Biochemist: The target is an HPr family phosphocarrier protein from Eubacteriales: MKIMRIKLNTLNDANSLVKSIDKYNYDIDAVCGRYVIDAKSIMGLLSLGIPKEIFIVIHTNNKDVISKFEEDISKWKVEE

The starting nanobody, numbered sequentially along its chain, is: EVQLVESGGGLVQAGGSLRLSCVASGINSFESFTAWYRQPPGNERDWVATIKGYKPIYADSVKGRFTVSRDNAKNTLYLQMNSLEPEDTATYYCWDIRLLIWGQGTLVTVSS

In silico complex, binder last:
């Protein structure tokens, strides 16, 4: 399981994120402070209050899946 | 500040059981997302289990053998490990999303 920080600036970012990750058959969580929501839920993401930095987590040890997931979300990743 | 301290590791024979504990201190809002990881000697750290509130999720390699639980009154996370195999030998860490560094962990050695 790898933890990545991303920033969603607009509603379109949230929609695009969901479309990019919906294909994965794993639990994917968005974590903001004490809140944990399903990252595949557009209503869940919007409930966090966009714009927002969140942690995103895919629950697997499959290295190939993790690498592809990182690539798919790379445009929203926060440097540092 | 949140501090997590793991304990309960030791030497056990294959087929045996151990229960690990992770005690939290400095908790004001701890418990929404916590996890167990393990690092086998000379290898990368692997995810073992996550508990979201009271809903556990397990890595495939430990399903049916390990059980994660939480005691909110004690701010303690438990990992019950049954049917241990030599491949389970690792340093076990608990983890919270707010921690920037790993704790010292607790060593589990499973001998054949």
């Amino acid at each position: 399981m790898k933890i990545m920080r991303i920033k969603l600036n607009t509603l379109n970012d949230a929609n695009s994120l969901v479309k990019s990750i919906d294909k994965y058959n794993y639990d994917i969580d968005a974590v903001c402070g004490r809140y944990v929501i399903d990252a595949k839920s557009i209503m869940g993401l919007l409930s966090l209050g966009i714009p927002k930095e969140i942690f995103i987590v895919i629950h697997t040890n499959n290295k190939d899946v993790i690498s592809k997931f990182e690539e798919d979300i790379s445009k929203w990743k926060v440097e540092e | 500040e949140v501090q997590l301290v793991e304990s309960g590791g030791g030497l056990v024979q294959a087929g045996g059981s151990l229960r690990l504990s992770c005690v939290a201190s400095g908790i004001n809002s701890f418990e929404s997302f916590t996890a167990w990881y393990r690092q086998p000697p000379g290898n990368e750290r692997d995810w073992v289990a996550t508990i979201k509130g009271y809903k556990p999720i397990y890595a495939d390699s430990v399903k049916g053998r390990f059980t994660v639980s939480r005691d909110n009154a004690k701010n303690t996370l438990y990992l019950q490990m049954n049917s241990l195999e030599p491949e389970d030998t690792a340093t076990y860490y608990c983890w919270d999303i707010r921690l920037l560094i790993w704790g010292q962990g607790t060593l589990v050695t499973v001998s054949s």

Structural biologist: Every structure and binding effect here comes from a computational prediction, not a measurement.

Biochemist: How is binding affected by N28P, K52R, I57V and I97F together?

Structural biologist: It isn't, really, in the prediction, so the baseline stays. In CDR2, R52 keeps lysine's salt bridge to the target's D29 and adds one to D27, but leaves V36. V57 retains only the target's H59. In CDR3, F97 trades the target's V31 and F55 for M1, I3 and V57. Position 28 makes no lasting contact. Gains and losses may cancel.

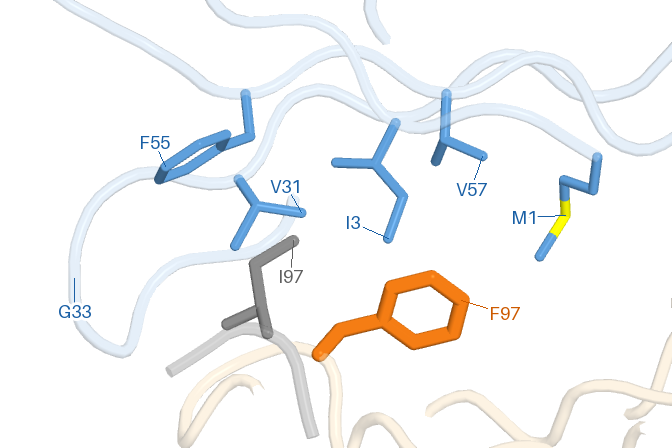
I97F near the target's M1, I3, V31, F55 and V57, with the old side chain gray, the new one orange and target residues blue. Here and below, any dashes link polar atoms that lie close in one sampled model; some don't hold up in repeat predictions, and the text doesn't count them.

Biochemist: Do K52R, I57S and R98Y improve or spoil binding?

Structural biologist: They're predicted to improve it, and this mutant becomes the baseline. R52 bridges the target's D27 and D29 while staying against V36. S57 replaces a greasy contact with D27 by a hydrogen bond, better suited to a carboxylate. In CDR3, where arginine had no steady partner, Y98 lies against the target's G33 and F55 and hydrogen-bonds to G33's backbone. Any of these could contribute.

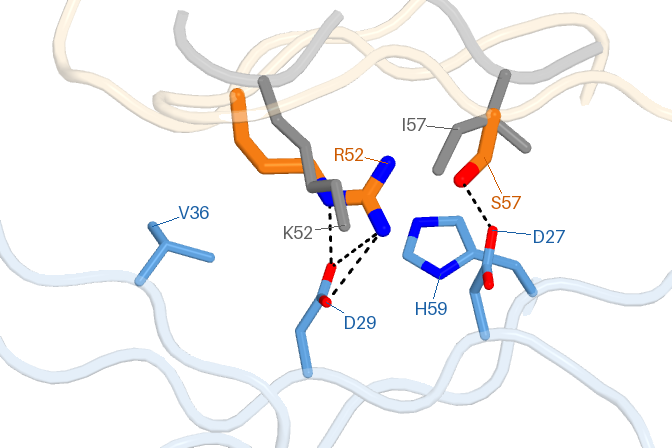
K52R and I57S beside the target's D27, D29, V36 and H59.

Biochemist: Would a mutant with S32T, F33P and W95Y beat the baseline?

Structural biologist: Probably not; it falls far short, with no reliable predicted complex. In the baseline, CDR1's S32 hydrogen-bonds to the target's R34 backbone, and F33 covers M1, D29, V31, V36, V57 and H59. CDR3's W95 rests on the target's M1 and I3. Shrinking both aromatics plausibly uncovers that largely hydrophobic patch.

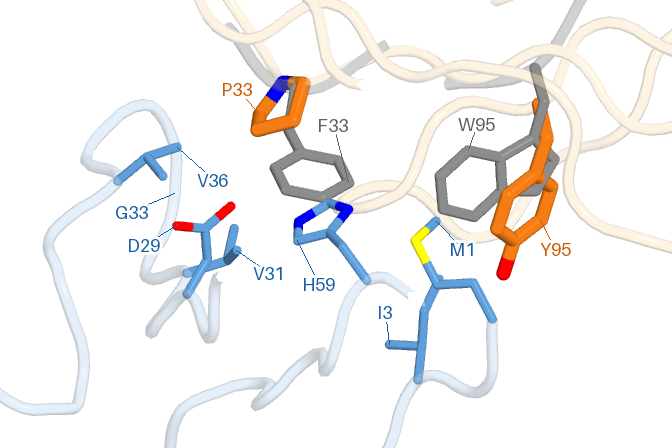
F33P and W95Y with the target's M1, I3, D29, V31, V36 and H59.

Biochemist: What do Y54R, S57H, W95F and Y98Q do to recognition?

Structural biologist: Predicted recognition suffers badly. H57 still hydrogen-bonds to the target's D27, and position 54 stays uninvolved. But F95 loses the target's M1, and Q98 moves from G33 and F55 to V31, V36 and the R34 backbone. The binder's F33 and Y37 also stop packing against M1, and its T50 loses a hydrogen bond to the target's H59. New contacts elsewhere apparently don't compensate.

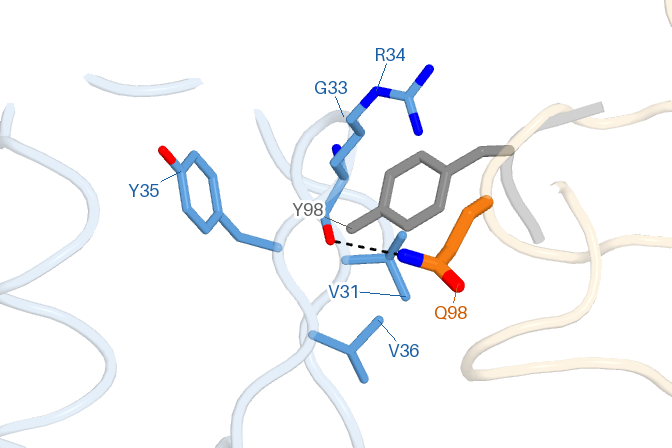
Y98Q near the target's V31, G33, R34 and V36, with the old binder laid onto the new pose.

Biochemist: Does T50Y give the target a stronger partner?

Structural biologist: No, a much weaker one is predicted, with no dependable placement. CDR2's T50 sits against the target's H59 and hydrogen-bonds to it. Tyrosine has a hydroxyl too, but at the end of a ring that probably cannot fit there.

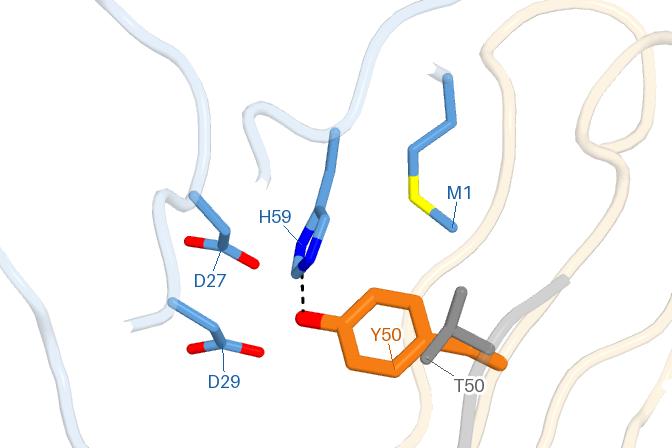
T50Y near the target's M1, D27, D29 and H59.

Biochemist: How does K55R affect binding?

Structural biologist: Hardly at all in the model, so it isn't kept. This CDR2 residue switches its salt bridge from the target's D27 to D29, apparently an even trade.

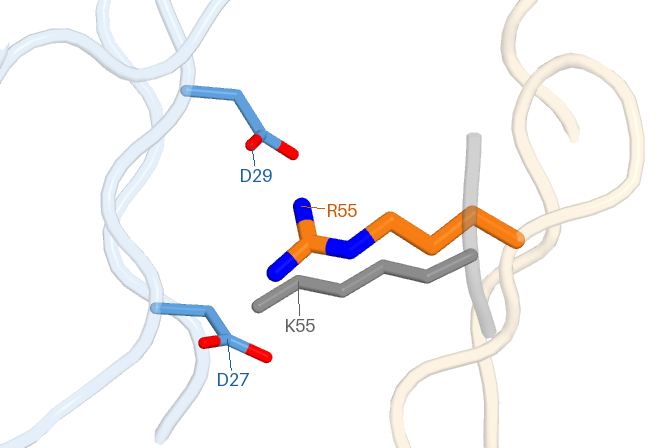
K55R beside the target's D27 and D29.

Biochemist: Do R52K, Y54T and S57T help or hurt?

Structural biologist: They hurt predicted binding severely. K52 holds the target's D29 but gives up D27 and V36, while T57 only grazes D27, losing serine's hydrogen bond and its H59 contact. Position 54 still has no partner, and CDR3 loses some packing. Even conservative swaps seem able to loosen the hold on the aspartates.

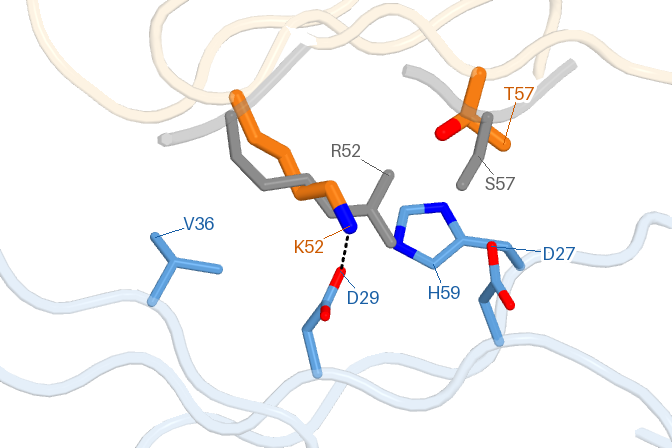
R52K and S57T with the target's D27, D29, V36 and H59.

Biochemist: If R52Y were built, would it outdo the baseline?

Structural biologist: Probably not; it's predicted to bind far worse. Tyrosine still touches the target's V36 and hydrogen-bonds to D29, but both salt bridges vanish. So do the binder's hydrogen bonds from T50 to H59 and from S57 to D27. I infer that arginine supplies needed charge and helps seat its neighbours.

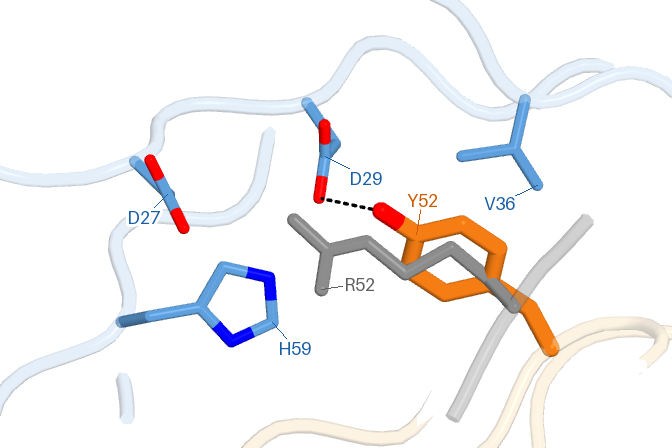
R52Y against the target's D27, D29, V36 and H59.

Biochemist: What is the effect of S29V on recognition?

Structural biologist: It looks essentially the same in the model, and the baseline stands. Neither side chain at this CDR1 position steadily touches the target.

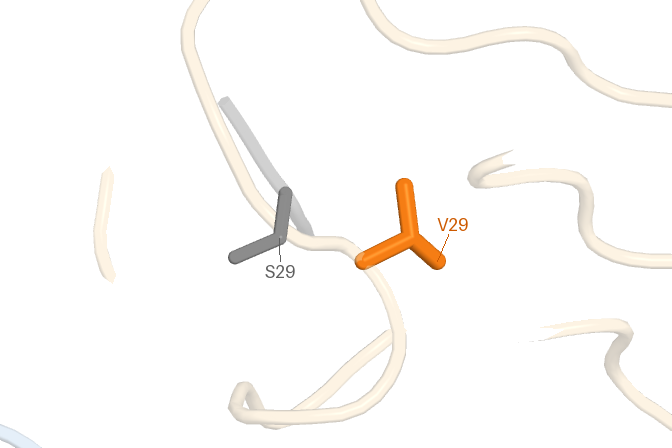
S29V, with the old binder laid onto the new pose and no target residue close enough to draw.

Biochemist: Do T50K, K55T, S57N and Y98P make a stronger partner?

Structural biologist: No, a far weaker one by prediction. K50 bridges the target's D27 and D29 but forfeits the H59 hydrogen bond. T55 loses its salt bridge, and N57 keeps D27 but leaves H59. P98 exchanges the target's G33 and F55 for R34 and V36. The binder shifts, its F33 and W47 both coming off the target's M1. New salt bridges seem a poor substitute for the original fit.

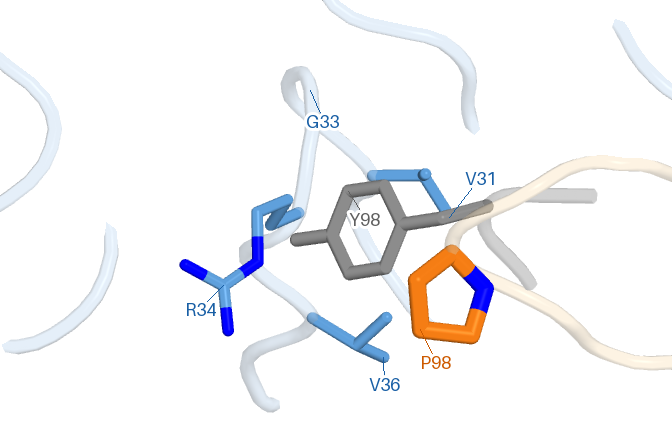
Y98P near the target's V31, G33, R34 and V36, with the old binder laid onto the new pose.

Biochemist: How does binding respond to T50S, R52K, Y54V and Y98P?

Structural biologist: Very negatively in the prediction, which yields no trustworthy complex. Position 54 had no steady contact, but the others held the target's H59, both aspartates, and G33 and F55. Disturbing all those sites may be too much, though I can't single out one swap.

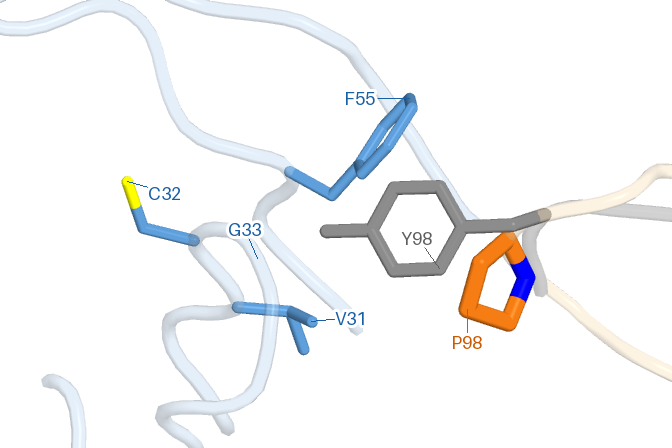
Y98P near the target's V31, C32, G33 and F55, with the mutant laid onto the earlier design's pose.

Biochemist: Do R52H, S57D, A59V and I97L tend to improve binding or spoil it?

Structural biologist: They're expected to spoil it badly, and no convincing pose emerges. H52 would be mostly uncharged, and D57 would put a negative charge beside the target's D27, both plausible liabilities. The binder's A59 only brushed the target's N61, while I97 lay against I3, V31 and F55; those swaps can't be judged separately.

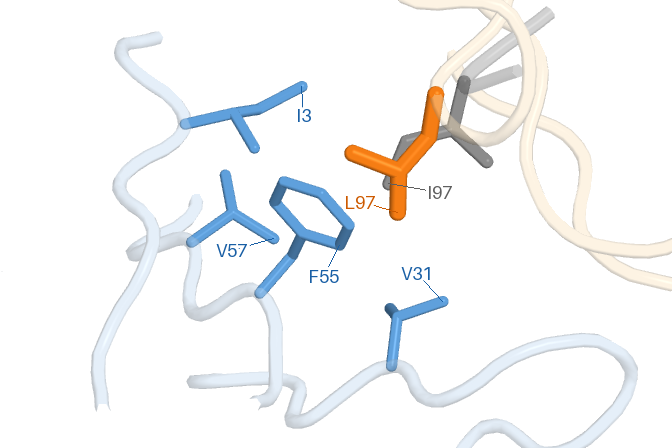
I97L among the target's I3, V31, F55 and V57.

Biochemist: Would F30S, K55R, P56T and L99Y together beat the baseline?

Structural biologist: Most likely, yes, by prediction, and all four carry forward. R55 again moves from the target's D27 to D29, a swap that was neutral alone. Previously without steady partners, T56 and Y99 now skim the target's D27 and R34 respectively; S30 still has none. The binder's Y98 gains R34 but loses F55 and its G33 hydrogen bond. These contacts don't clearly explain the improvement.

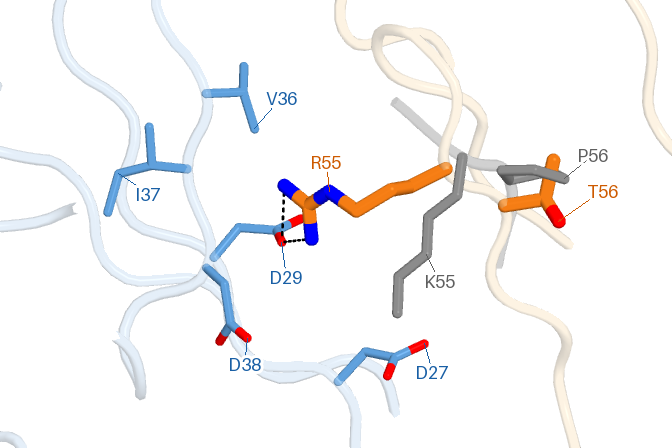
K55R and P56T near the target's D27, D29, V36 and D38.

Biochemist: What does R55N do to recognition?

Structural biologist: It suffers greatly in the model. The salt bridge to the target's D29 disappears, and asparagine finds no replacement. Since lysine and arginine performed alike earlier, a long, positive side chain seems to be what matters.

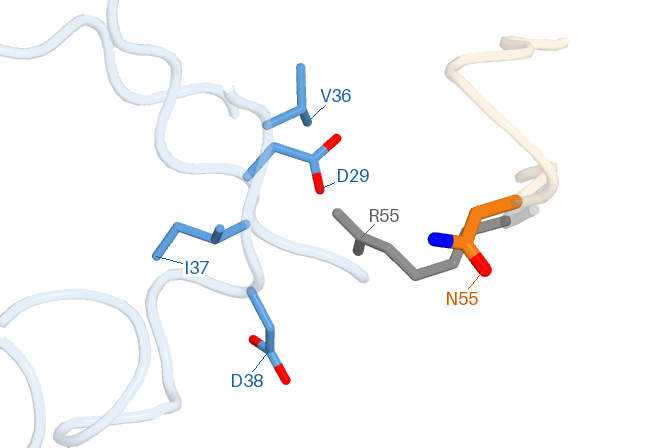
R55N near the target's D29, V36, I37 and D38.

Biochemist: Does S57R give a stronger partner than the baseline?

Structural biologist: No, a much weaker one is expected, without a credible docked position. Serine hydrogen-bonds to the target's D27 and touches H59. Arginine's charge should suit D27, but its length may not fit, or it may crowd the binder's R52 and R55.

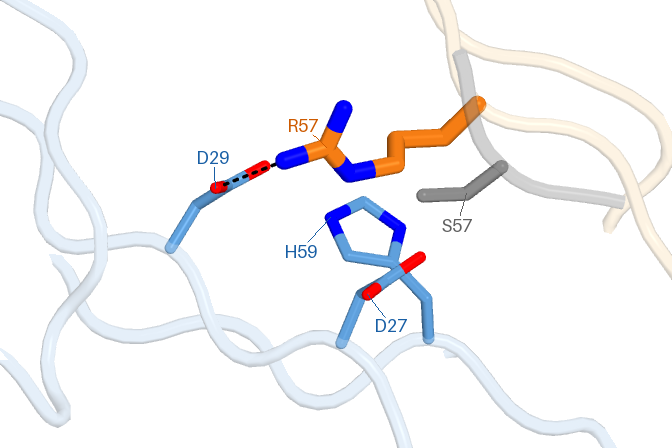
S57R beside the target's D27, D29 and H59.

Biochemist: How is binding affected by F33M, S57Y and Y98E?

Structural biologist: Predicted binding falls sharply. M33 keeps the target's D29, V36 and H59 but loses M1, V31 and V57. Y57 touches D27 without serine's hydrogen bond, while E98 retains tyrosine's contacts with G33 and R34. The binder's T50 hydrogen bond and its E44 and R55 salt bridges also go. Thinner hydrophobic coverage may be part of the cause.

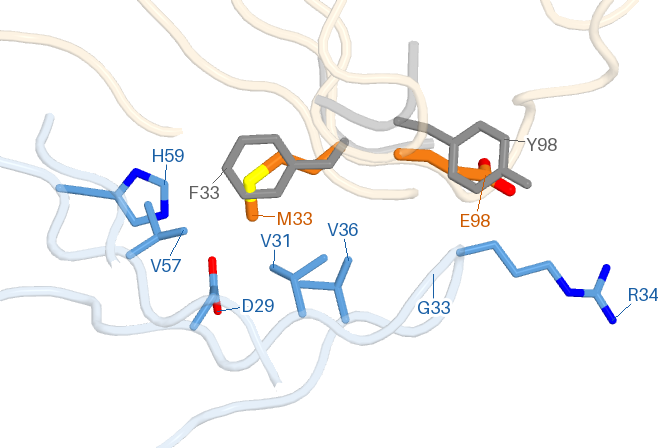
F33M and Y98E with the target's D29, V31, G33, R34, V36, V57 and H59.

Biochemist: Does I97M improve or spoil binding?

Structural biologist: It's predicted to improve it, and becomes the baseline. Methionine keeps isoleucine's contacts with the target's I3 and V31 and also reaches F55, which this baseline's isoleucine missed. A longer, flexible chain probably suits that hydrophobic strand surface, although the binder's F33 and Y98 shed some contacts.

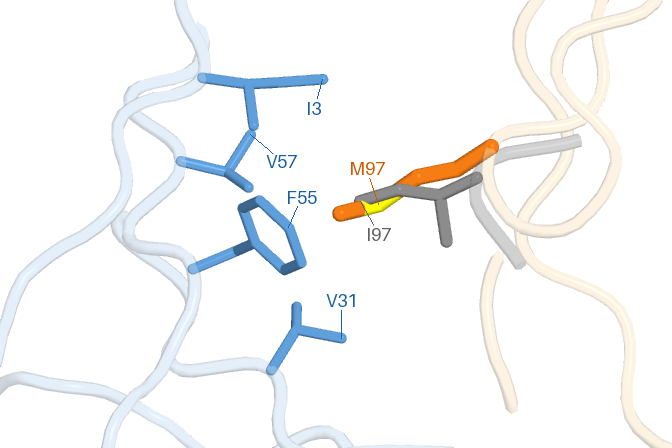
I97M among the target's I3, V31, F55 and V57.

Biochemist: Which design is best overall?

Structural biologist: That mutant, with a confidently modelled interface and far better predicted binding than the start: EVQLVESGGGLVQAGGSLRLSCVASGINSSESFTAWYRQPPGNERDWVATIRGYRTSYADSVKGRFTVSRDNAKNTLYLQMNSLEPEDTATYYCWDMYYLIWGQGTLVTVSS

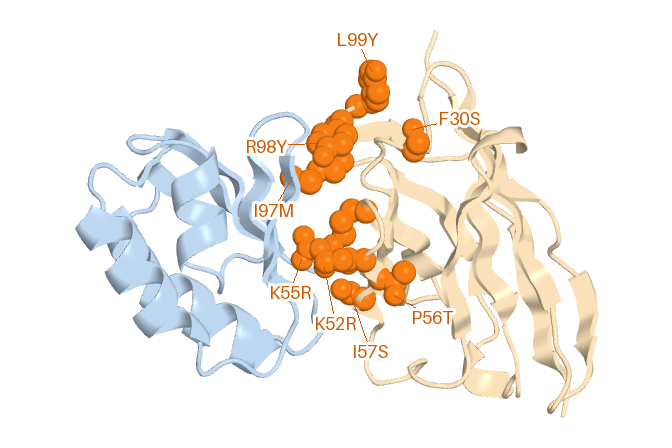
The whole final complex, target pale blue and binder pale orange, with side chains that differ from the start as orange spheres.

Biochemist: So what does this target want from a binder?

Structural biologist: The predictions favor hydrophobic cover over the target's M1, I3, V31, V36, F55 and V57, supplied by the binder's aromatic F33 and W95, flexible M97, and framework Y37 and W47. They favor long, positive side chains at binder positions 52 and 55, facing the target's D29, and small hydroxyl residues at 50 and 57, hydrogen-bonding to its H59 and D27. The binder's Y98 and Y99 add hydrogen bonds to the target's R34, though their separate value is untested.

Avoid removing the charge at 52 or 55, or putting tyrosine at 50 or arginine at 57; each is predicted to be costly alone. Shrinking F33 or W95 also looks risky, though that evidence comes only from combined swaps.